The target is a heavy metal transporter, or possibly a single domain of one, and the binder is a nanobody. The site lies mainly on two helices, where small hydrophobic residues are surrounded by charged ones.

Target sequence: MVVLDVSGIGCGSCVGKITRAIQALDDNATVSVDRSTGKVSVESSENAEQLRKAVEAVGFPSKISH

Starting nanobody: QVQLVESGGGLVQAGGSLRLSCAASGRTFKIIMMGWFRQAPGKEREFVAVVYGNIDGTDYAHSVKGRFTISRDNAKNTVYLQMNSLKPEDTAVYYCAVLLLEGGRVTETYWGQGTQVTVSS

Predicted structure:
């Protein structure tokens, strides 16, 4: 499981956008977004860096959480 | 390497329409997503629209929903942005952005050189 710290999650439509960006990379991915903390949890065959790039590509700067 | 060729910008009166195009060419690649960002003078670059490669779906910035339509032609690896009901606030340099798989790896985001859109009253 990969956790991303995502900036700028301010609305409900942001959750869908982040989810779709990750699923565009891995259509079997499971995505959970915690809007209160900005944490995005991903179960995917893709590594953390690739998931981070997909989220950034739709306008959400992010970092890999440890 | 992938090259992006943007076209379709220009000067238009408020209420008018423009269609932007961005063609991706280069070595063999699989497109994850293609989209558009814009940057007005003195502002941060902002997301406009995206179309996804592996799933049906598009996303838009709230400010352009209902006025702009993104589409793609998979045979040409080209994304289009149809911009209707243009407002002076849409004036910006519009950048094509592409995220790809090359050799099984997600690339850095590729950016076009930008095309100017100017909407006058």
């Amino acid at each position: 499981m990969v956790v991303l710290d995502v900036s700028g999650i301010g609305c409900g439509s942001c959750v869908g956008k982040i989810t779709r960006a990750i699923q565009a990379l891995d259509d079997n991915a499971t995505v959970s977004v915690d809007r209160s903390t900005g944490k995005v949890s991903v179960e995917s065959s893709e590594n953390a860096e690739q998931l981070r790039k997909a989220v950034e590509a739709v306008g959400f700067p992010s970092k890999i959480s440890h | 390497q992938v090259q992006l060729v943007e076209s379709g910008g220009g000067l238009v009166q408020a209420g008018g329409s423009l269609r932007l195009s961005c063609a991706a060419s280069g070595r063999t690649f699989k497109i994850i997503m293609m989209g558009w960002f814009r940057q007005a003078p003195g502002k941060e670059r902002e997301f406009v629209a995206v179309v996804y490669g592996n799933i049906d779906g598009t996303d838009y910035a709230h400010s352009v929903k209902g006025r702009f339509t993104i589409s793609r032609d998979n045979a040409k690896n080209t994304v289009y942005l149809q911009m209707n009901s243009l407002k002076p606030e849409d004036t910006a340099v519009y950048y094509c952005a592409v995220l790809l798989l090359e050799g099984g790896r997600v690339t850095e985001t590729y950016w076009g050189q930008g095309t100017q859109v100017t909407v006058s009253s």

Numbering is sequential along each chain, not by an antibody scheme. All structures and binding effects here come from computation, with nothing measured. Each variant is compared with the parent sequence, the best design so far, and replacements are always in the nanobody.

## Variant 1

Y52M, N54V, L99I and V106S come together. Y52 covers target R20, A21, A24 and V58, N54 hydrogen-bonds to target A24's backbone, L99 meets target A54, and V106 lies against target L25, Q50 and K53. The set is predicted to be very harmful. No reliable complex emerges, perhaps because several anchors change at once.

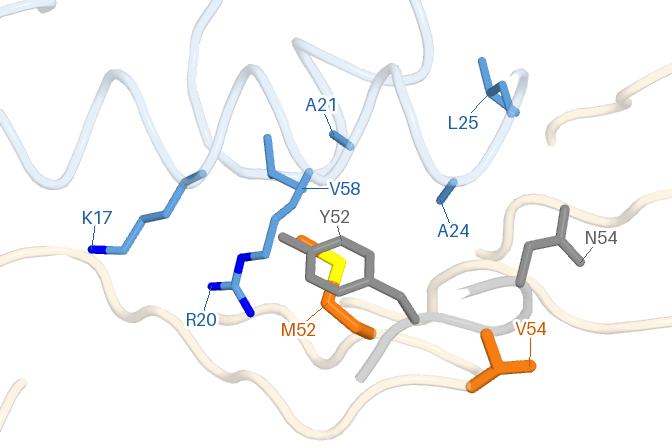
Y52M and N54V near target R20, A21 and A24, with old side chains gray, new ones orange and target residues blue. Dashes in these pictures mark polar contacts in a single prediction; the text counts only contacts that most of the models share.

## Variant 2

Y52I removes the same ring, while E108R reverses a charge that pairs with target K53 but sits near target E49. Again the prediction is very harmful. The binding mode is uncertain, though losing both a ring and a salt bridge could explain the result.

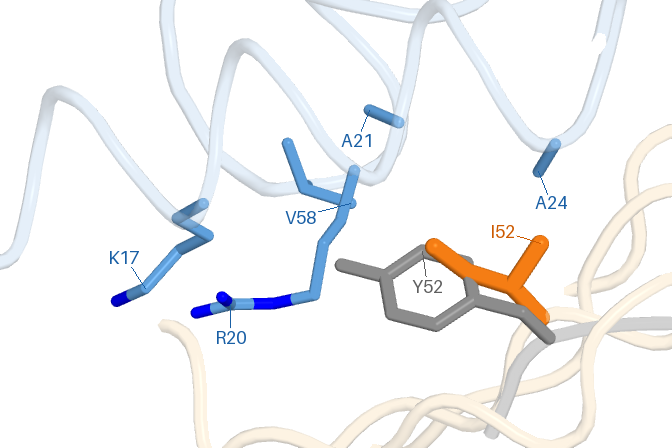
Y52I, laid onto the earlier pose, near target R20, A21 and V58.

## Variant 3

N54I replaces the hydrogen bond donor to target A24, and T109V alters a residue grazing target A57. The pair is predicted to be harmful. The model cannot place the binder dependably, but isoleucine's side chain could not make that bond.

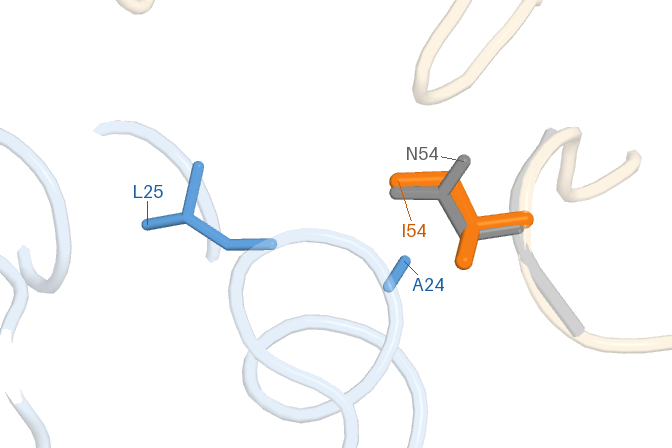
N54I beside target A24 and L25.

## Variant 4

M33K changes a CDR1 residue resting on target A21, A54 and A57, and D59G one that meets target K17 and pairs with R20. Together they are predicted to be very harmful. No clear docking results. Burying lysine among alanines while deleting a salt bridge is plausibly costly.

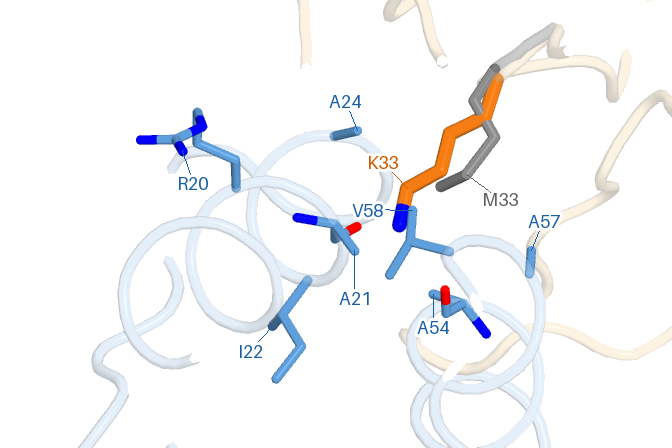
M33K, laid onto the earlier pose, near target A21, A54 and A57.

## Variant 5

This variant combines V50L, L101A, V106P and T107A. V50 contacts target V58, V106 sits against target L25, Q50 and K53, and L101 and T107 skim target L25 and K53, respectively. A very harmful effect is predicted, with no trustworthy structure. Proline may distort CDR3, but its effect is not isolated.

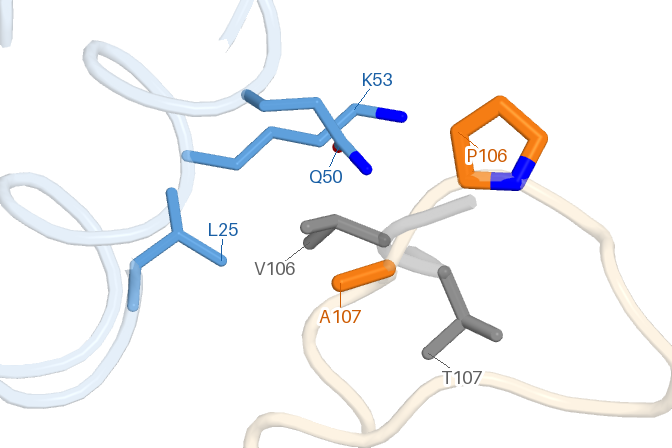
V106P and T107A near target L25, Q50 and K53.

## Variant 6

N54K changes the residue bonded to target A24, and L101R one that only brushes target L25. The pair is predicted to be very helpful and becomes the parent sequence. R101 forms a salt bridge with target E46, while K54 gives up the hydrogen bond and lies loosely near target D27. Positive charges probably suit this acidic rim, though neither replacement is tried alone.

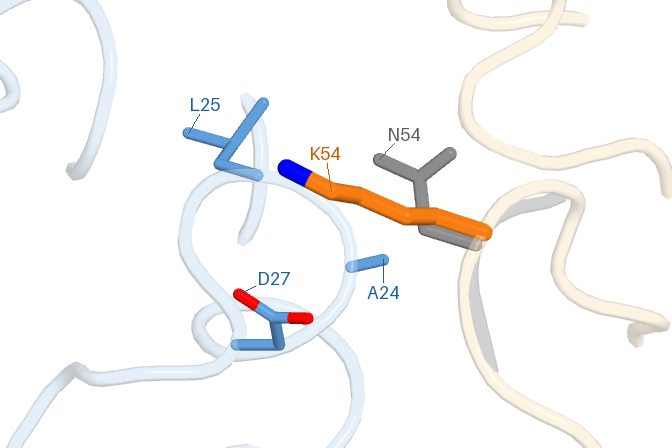
N54K near target A24, L25 and D27.

## Variant 7

Next come I55V, D59E, T107R and T109L. I55 now contacts target R20 and Q23, D59 pairs with target R20, and the threonines graze target K53 and A57. The combination is predicted to be harmful. E59 keeps the salt bridge and L109 settles against target A57, but V55 loses steady contact and V106 loses backbone hydrogen bonds to target Q50 and K53. Those losses may outweigh the gains.

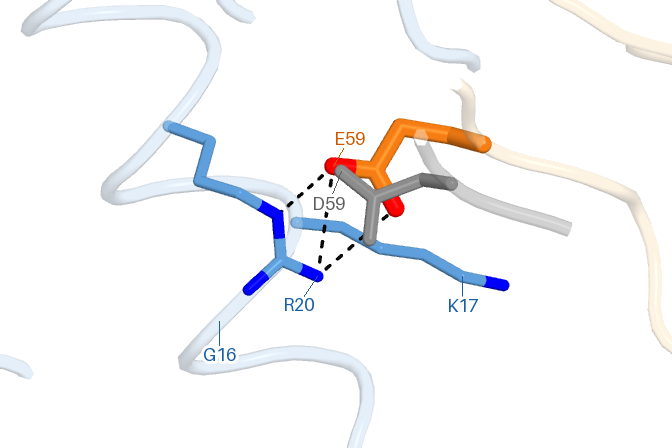
D59E beside target K17 and R20.

## Variant 8

Y52L replaces the ring over target R20, A21 and A24, and D59W the partner of target R20. The prediction is harmful. L52 reaches only target R20. W59 spreads over target K17, R20 and V58 and bonds to V58's backbone, which apparently cannot offset the missing ring, salt bridge and V106 backbone bonds.

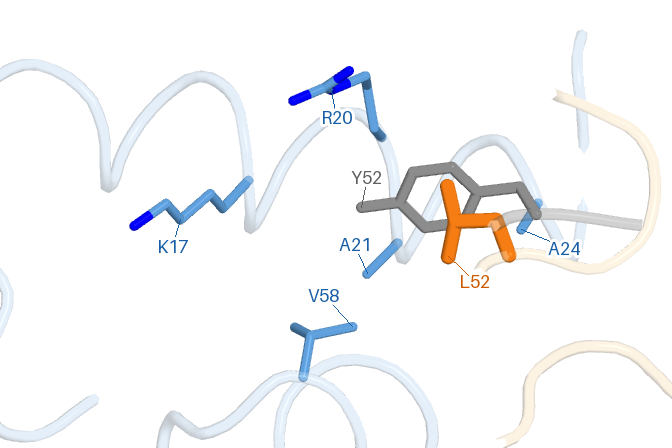
Y52L near target R20, A21 and A24.

## Variant 9

T107Y and E108W enlarge two residues at the fringe of target K53. They are predicted to be harmful. Y107 gains contact with target L25 and Q50 and hydrogen bonds to target E46 and K53, but W108 finds no lasting partner. V106 again loses its backbone bonds, suggesting that the bulk displaces the loop.

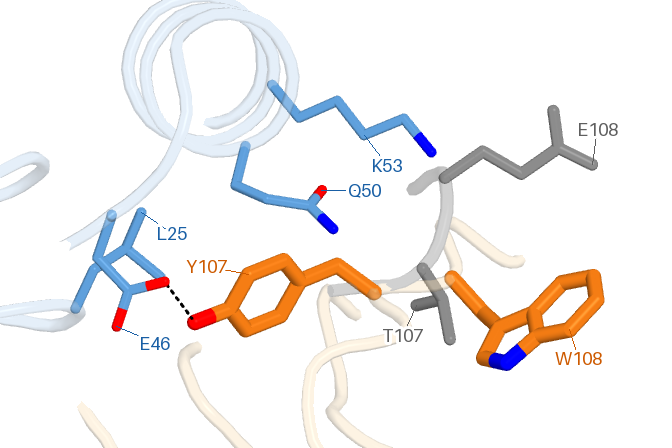
T107Y and E108W near target L25, E46, Q50 and K53.

## Variant 10

G53I changes a residue without stable target contact, and R105E one that skims target Q50. The pair is predicted to be helpful and is carried forward. Neither gains a contact, so the cause is unclear. E108 does acquire a salt bridge with target R52, and a more negative CDR3 may suit that basic patch.

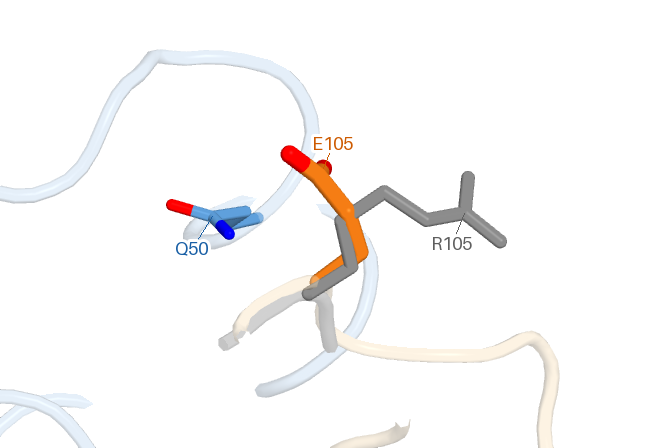
R105E beside target Q50.

## Variant 11

I32L, I55R, T58W and G104Y arrive together. I32 rests on target A24 and L25, I55 on target R20 and Q23, and T58 and G104 brush target R20 and Q50, respectively. A harmful effect is predicted. R55 bonds with target Q23 and D27, but L32 and Y52 both lose target A24, and the new rings remain peripheral. Covering that alanine may matter more than added polar contacts.

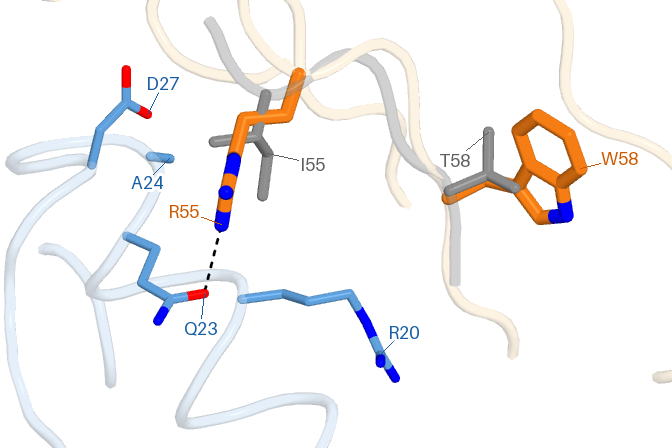
I55R and T58W near target R20, Q23 and D27.

## Variant 12

I55L alters the residue against target R20 and Q23. R101K alters the one that pairs with target E46 and hydrogen-bonds to target L25's backbone. The two are predicted to be harmful. L55 adds contact with target A24, while K101 keeps the salt bridge but loses the hydrogen bond. Arginine's broad tip may be needed to make both.

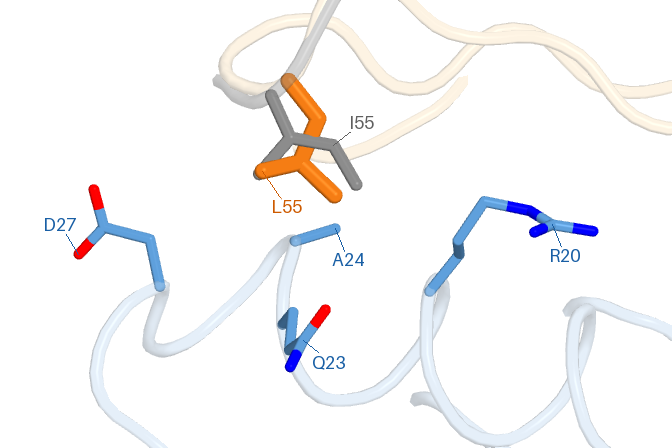
I55L near target R20, Q23 and A24.

## Variant 13

M33L changes a residue now resting on target A21, and R101L restores the starting residue in place of target E46's partner. This too is predicted to be harmful. L33 shifts to target A57, L101 makes only glancing contact, and E108 parts from target R52. The lost salt bridges are a likely cause.

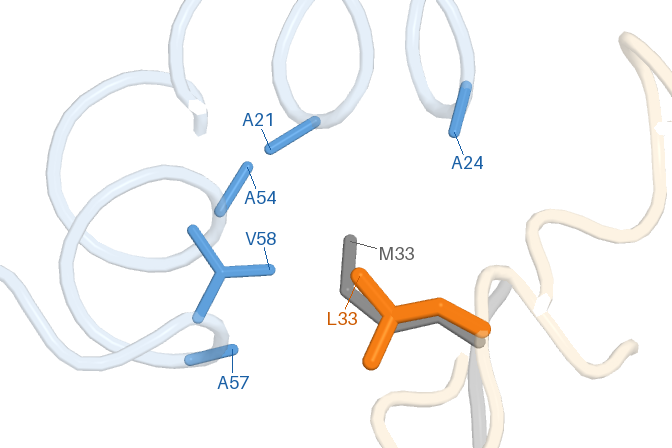
M33L near target A21 and A57.

## Variant 14

Y52W enlarges the ring over target R20, A21, A24 and V58, and G104D adds charge at the edge of target Q50. The prediction is very harmful. W52 loses only target V58 and D104 gains a backbone bond to target Q50, so the contacts poorly explain so large a penalty.

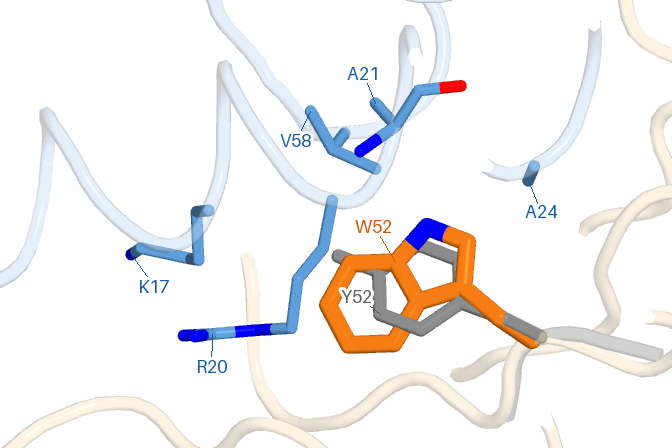
Y52W near target R20, A21, A24 and V58.

## Variant 15

I32M, D59Y, G104S and V106R change the residues at target A24 and L25, at R20, near Q50, and against Q50 and K53, respectively. They are predicted to be very harmful. No convincing complex forms in the model. Arginine facing target K53 may be repelled, and tyrosine cannot keep the salt bridge.

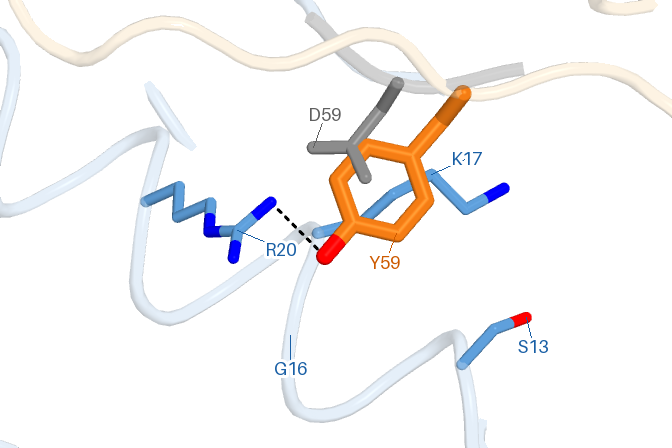
D59Y near target K17 and R20.

## Variant 16

Y52K replaces the ring spanning target R20 to A24, and V106I lengthens the residue against target Q50 and K53. A very harmful outcome is predicted, with the docking unresolved. Lysine would trade a broad, flat surface for a like charge beside target R20.

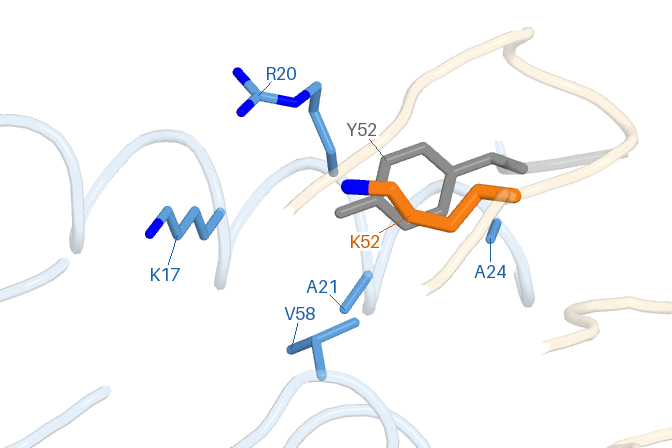
Y52K near target R20, A21 and A24.

## Variant 17

D59F replaces target R20's partner, and G104P the glycine skimming target Q50. The pair is predicted to be very harmful. F59 lies against target G16, K17 and R20 without a salt bridge, and K54 loses one it had formed with target D27. Proline may also strain CDR3, as V106 leaves target Q50.

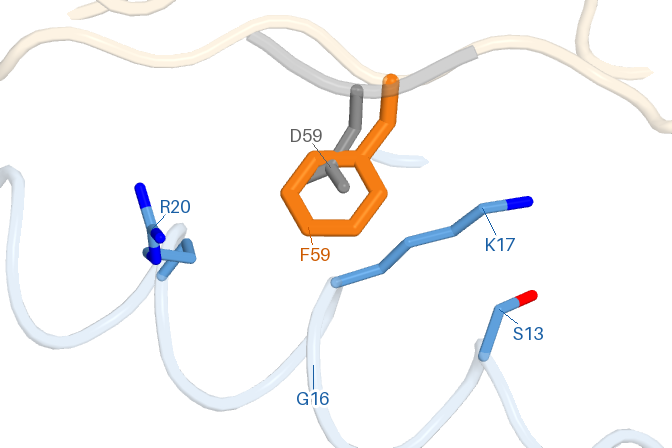
D59F near target G16, K17 and R20.

## Variant 18

T28N and I31P change CDR1 residues with no consistent target contact. They come with M33I, at target A21, and I55L, at target R20 and Q23. The set is predicted to be helpful and becomes the parent sequence. N28 and P31 stay out of contact, while I33 extends to target A24 and V58, and L55 to target A24. Fuller hydrophobic coverage is the likely benefit. I55L also appears in variant 12, which points to R101K as the problem there.

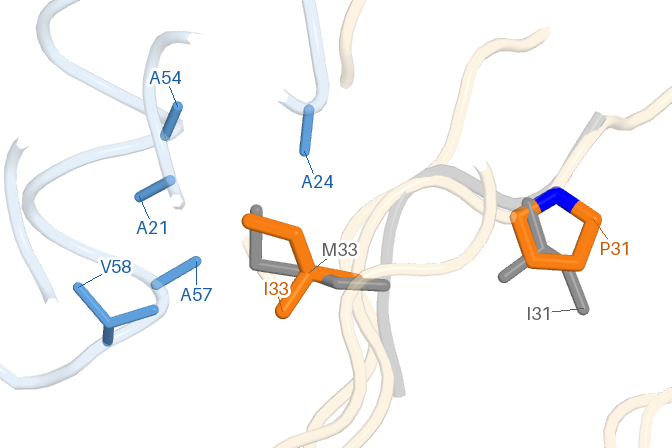
M33I and I31P, with target A21, A24 and V58.

## Variant 19

D59T, G104F, V106Y and T109K are combined. D59 pairs with target R20, V106 fits against target L25, Q50 and K53, and G104 and T109 graze target Q50 and A57, respectively. The result is predicted to be very harmful. T59 keeps a hydrogen bond to target R20 and K109 gains one to target E56's backbone, but both new rings merely brush target Q50. Losing the salt bridge and the valine's fit probably dominates.

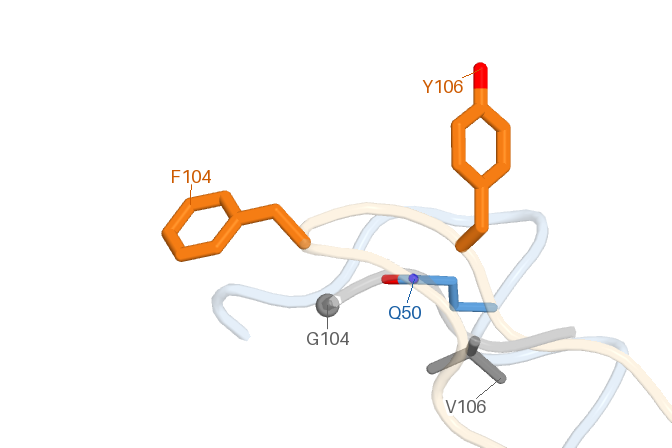
V106Y and G104F near target Q50, with the old binder laid onto the new pose.

## What the target wants

The best design is variant 18, predicted to bind far better than the start, with a confidently modelled interface. It carries T28N, I31P, M33I, G53I, N54K, I55L, L101R and R105E.

Final nanobody: QVQLVESGGGLVQAGGSLRLSCAASGRNFKPIIMGWFRQAPGKEREFVAVVYIKLDGTDYAHSVKGRFTISRDNAKNTVYLQMNSLKPEDTAVYYCAVLLREGGEVTETYWGQGTQVTVSS

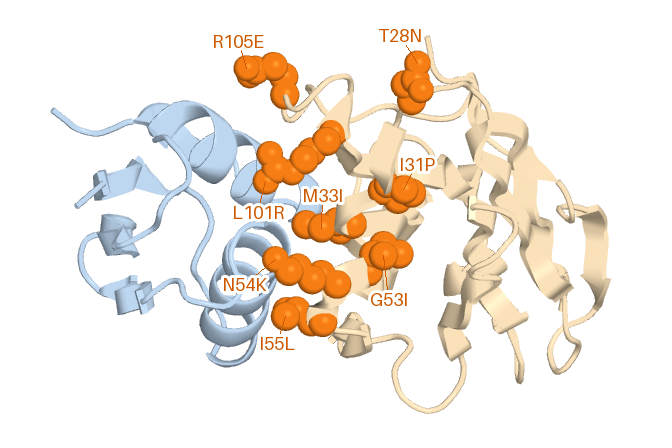
The final complex, with the target pale blue, the binder pale orange and side chains that differ from the start as orange spheres.

The predictions favor a hydrophobic center. Binder I32, I33, Y52 and L55 cover the patch around target A21, A24 and L25, framework F37 meets target V58, and L99 meets target A54 and A57. A compact V106 fits against target L25, Q50 and K53. Around this center they favor complementary charges: binder K54 with target D27, D59 with target R20, R101 with target E46, and E108 with target R52.

Because replacements always come in groups, individual roles remain inferences. Still, every variant that changes binder Y52, D59 or V106 is predicted to be harmful, as is each that removes R101. The predictions favor keeping those residues, keeping positive charge out of the hydrophobic center, and avoiding bulky rings or proline at binder positions 104 to 108.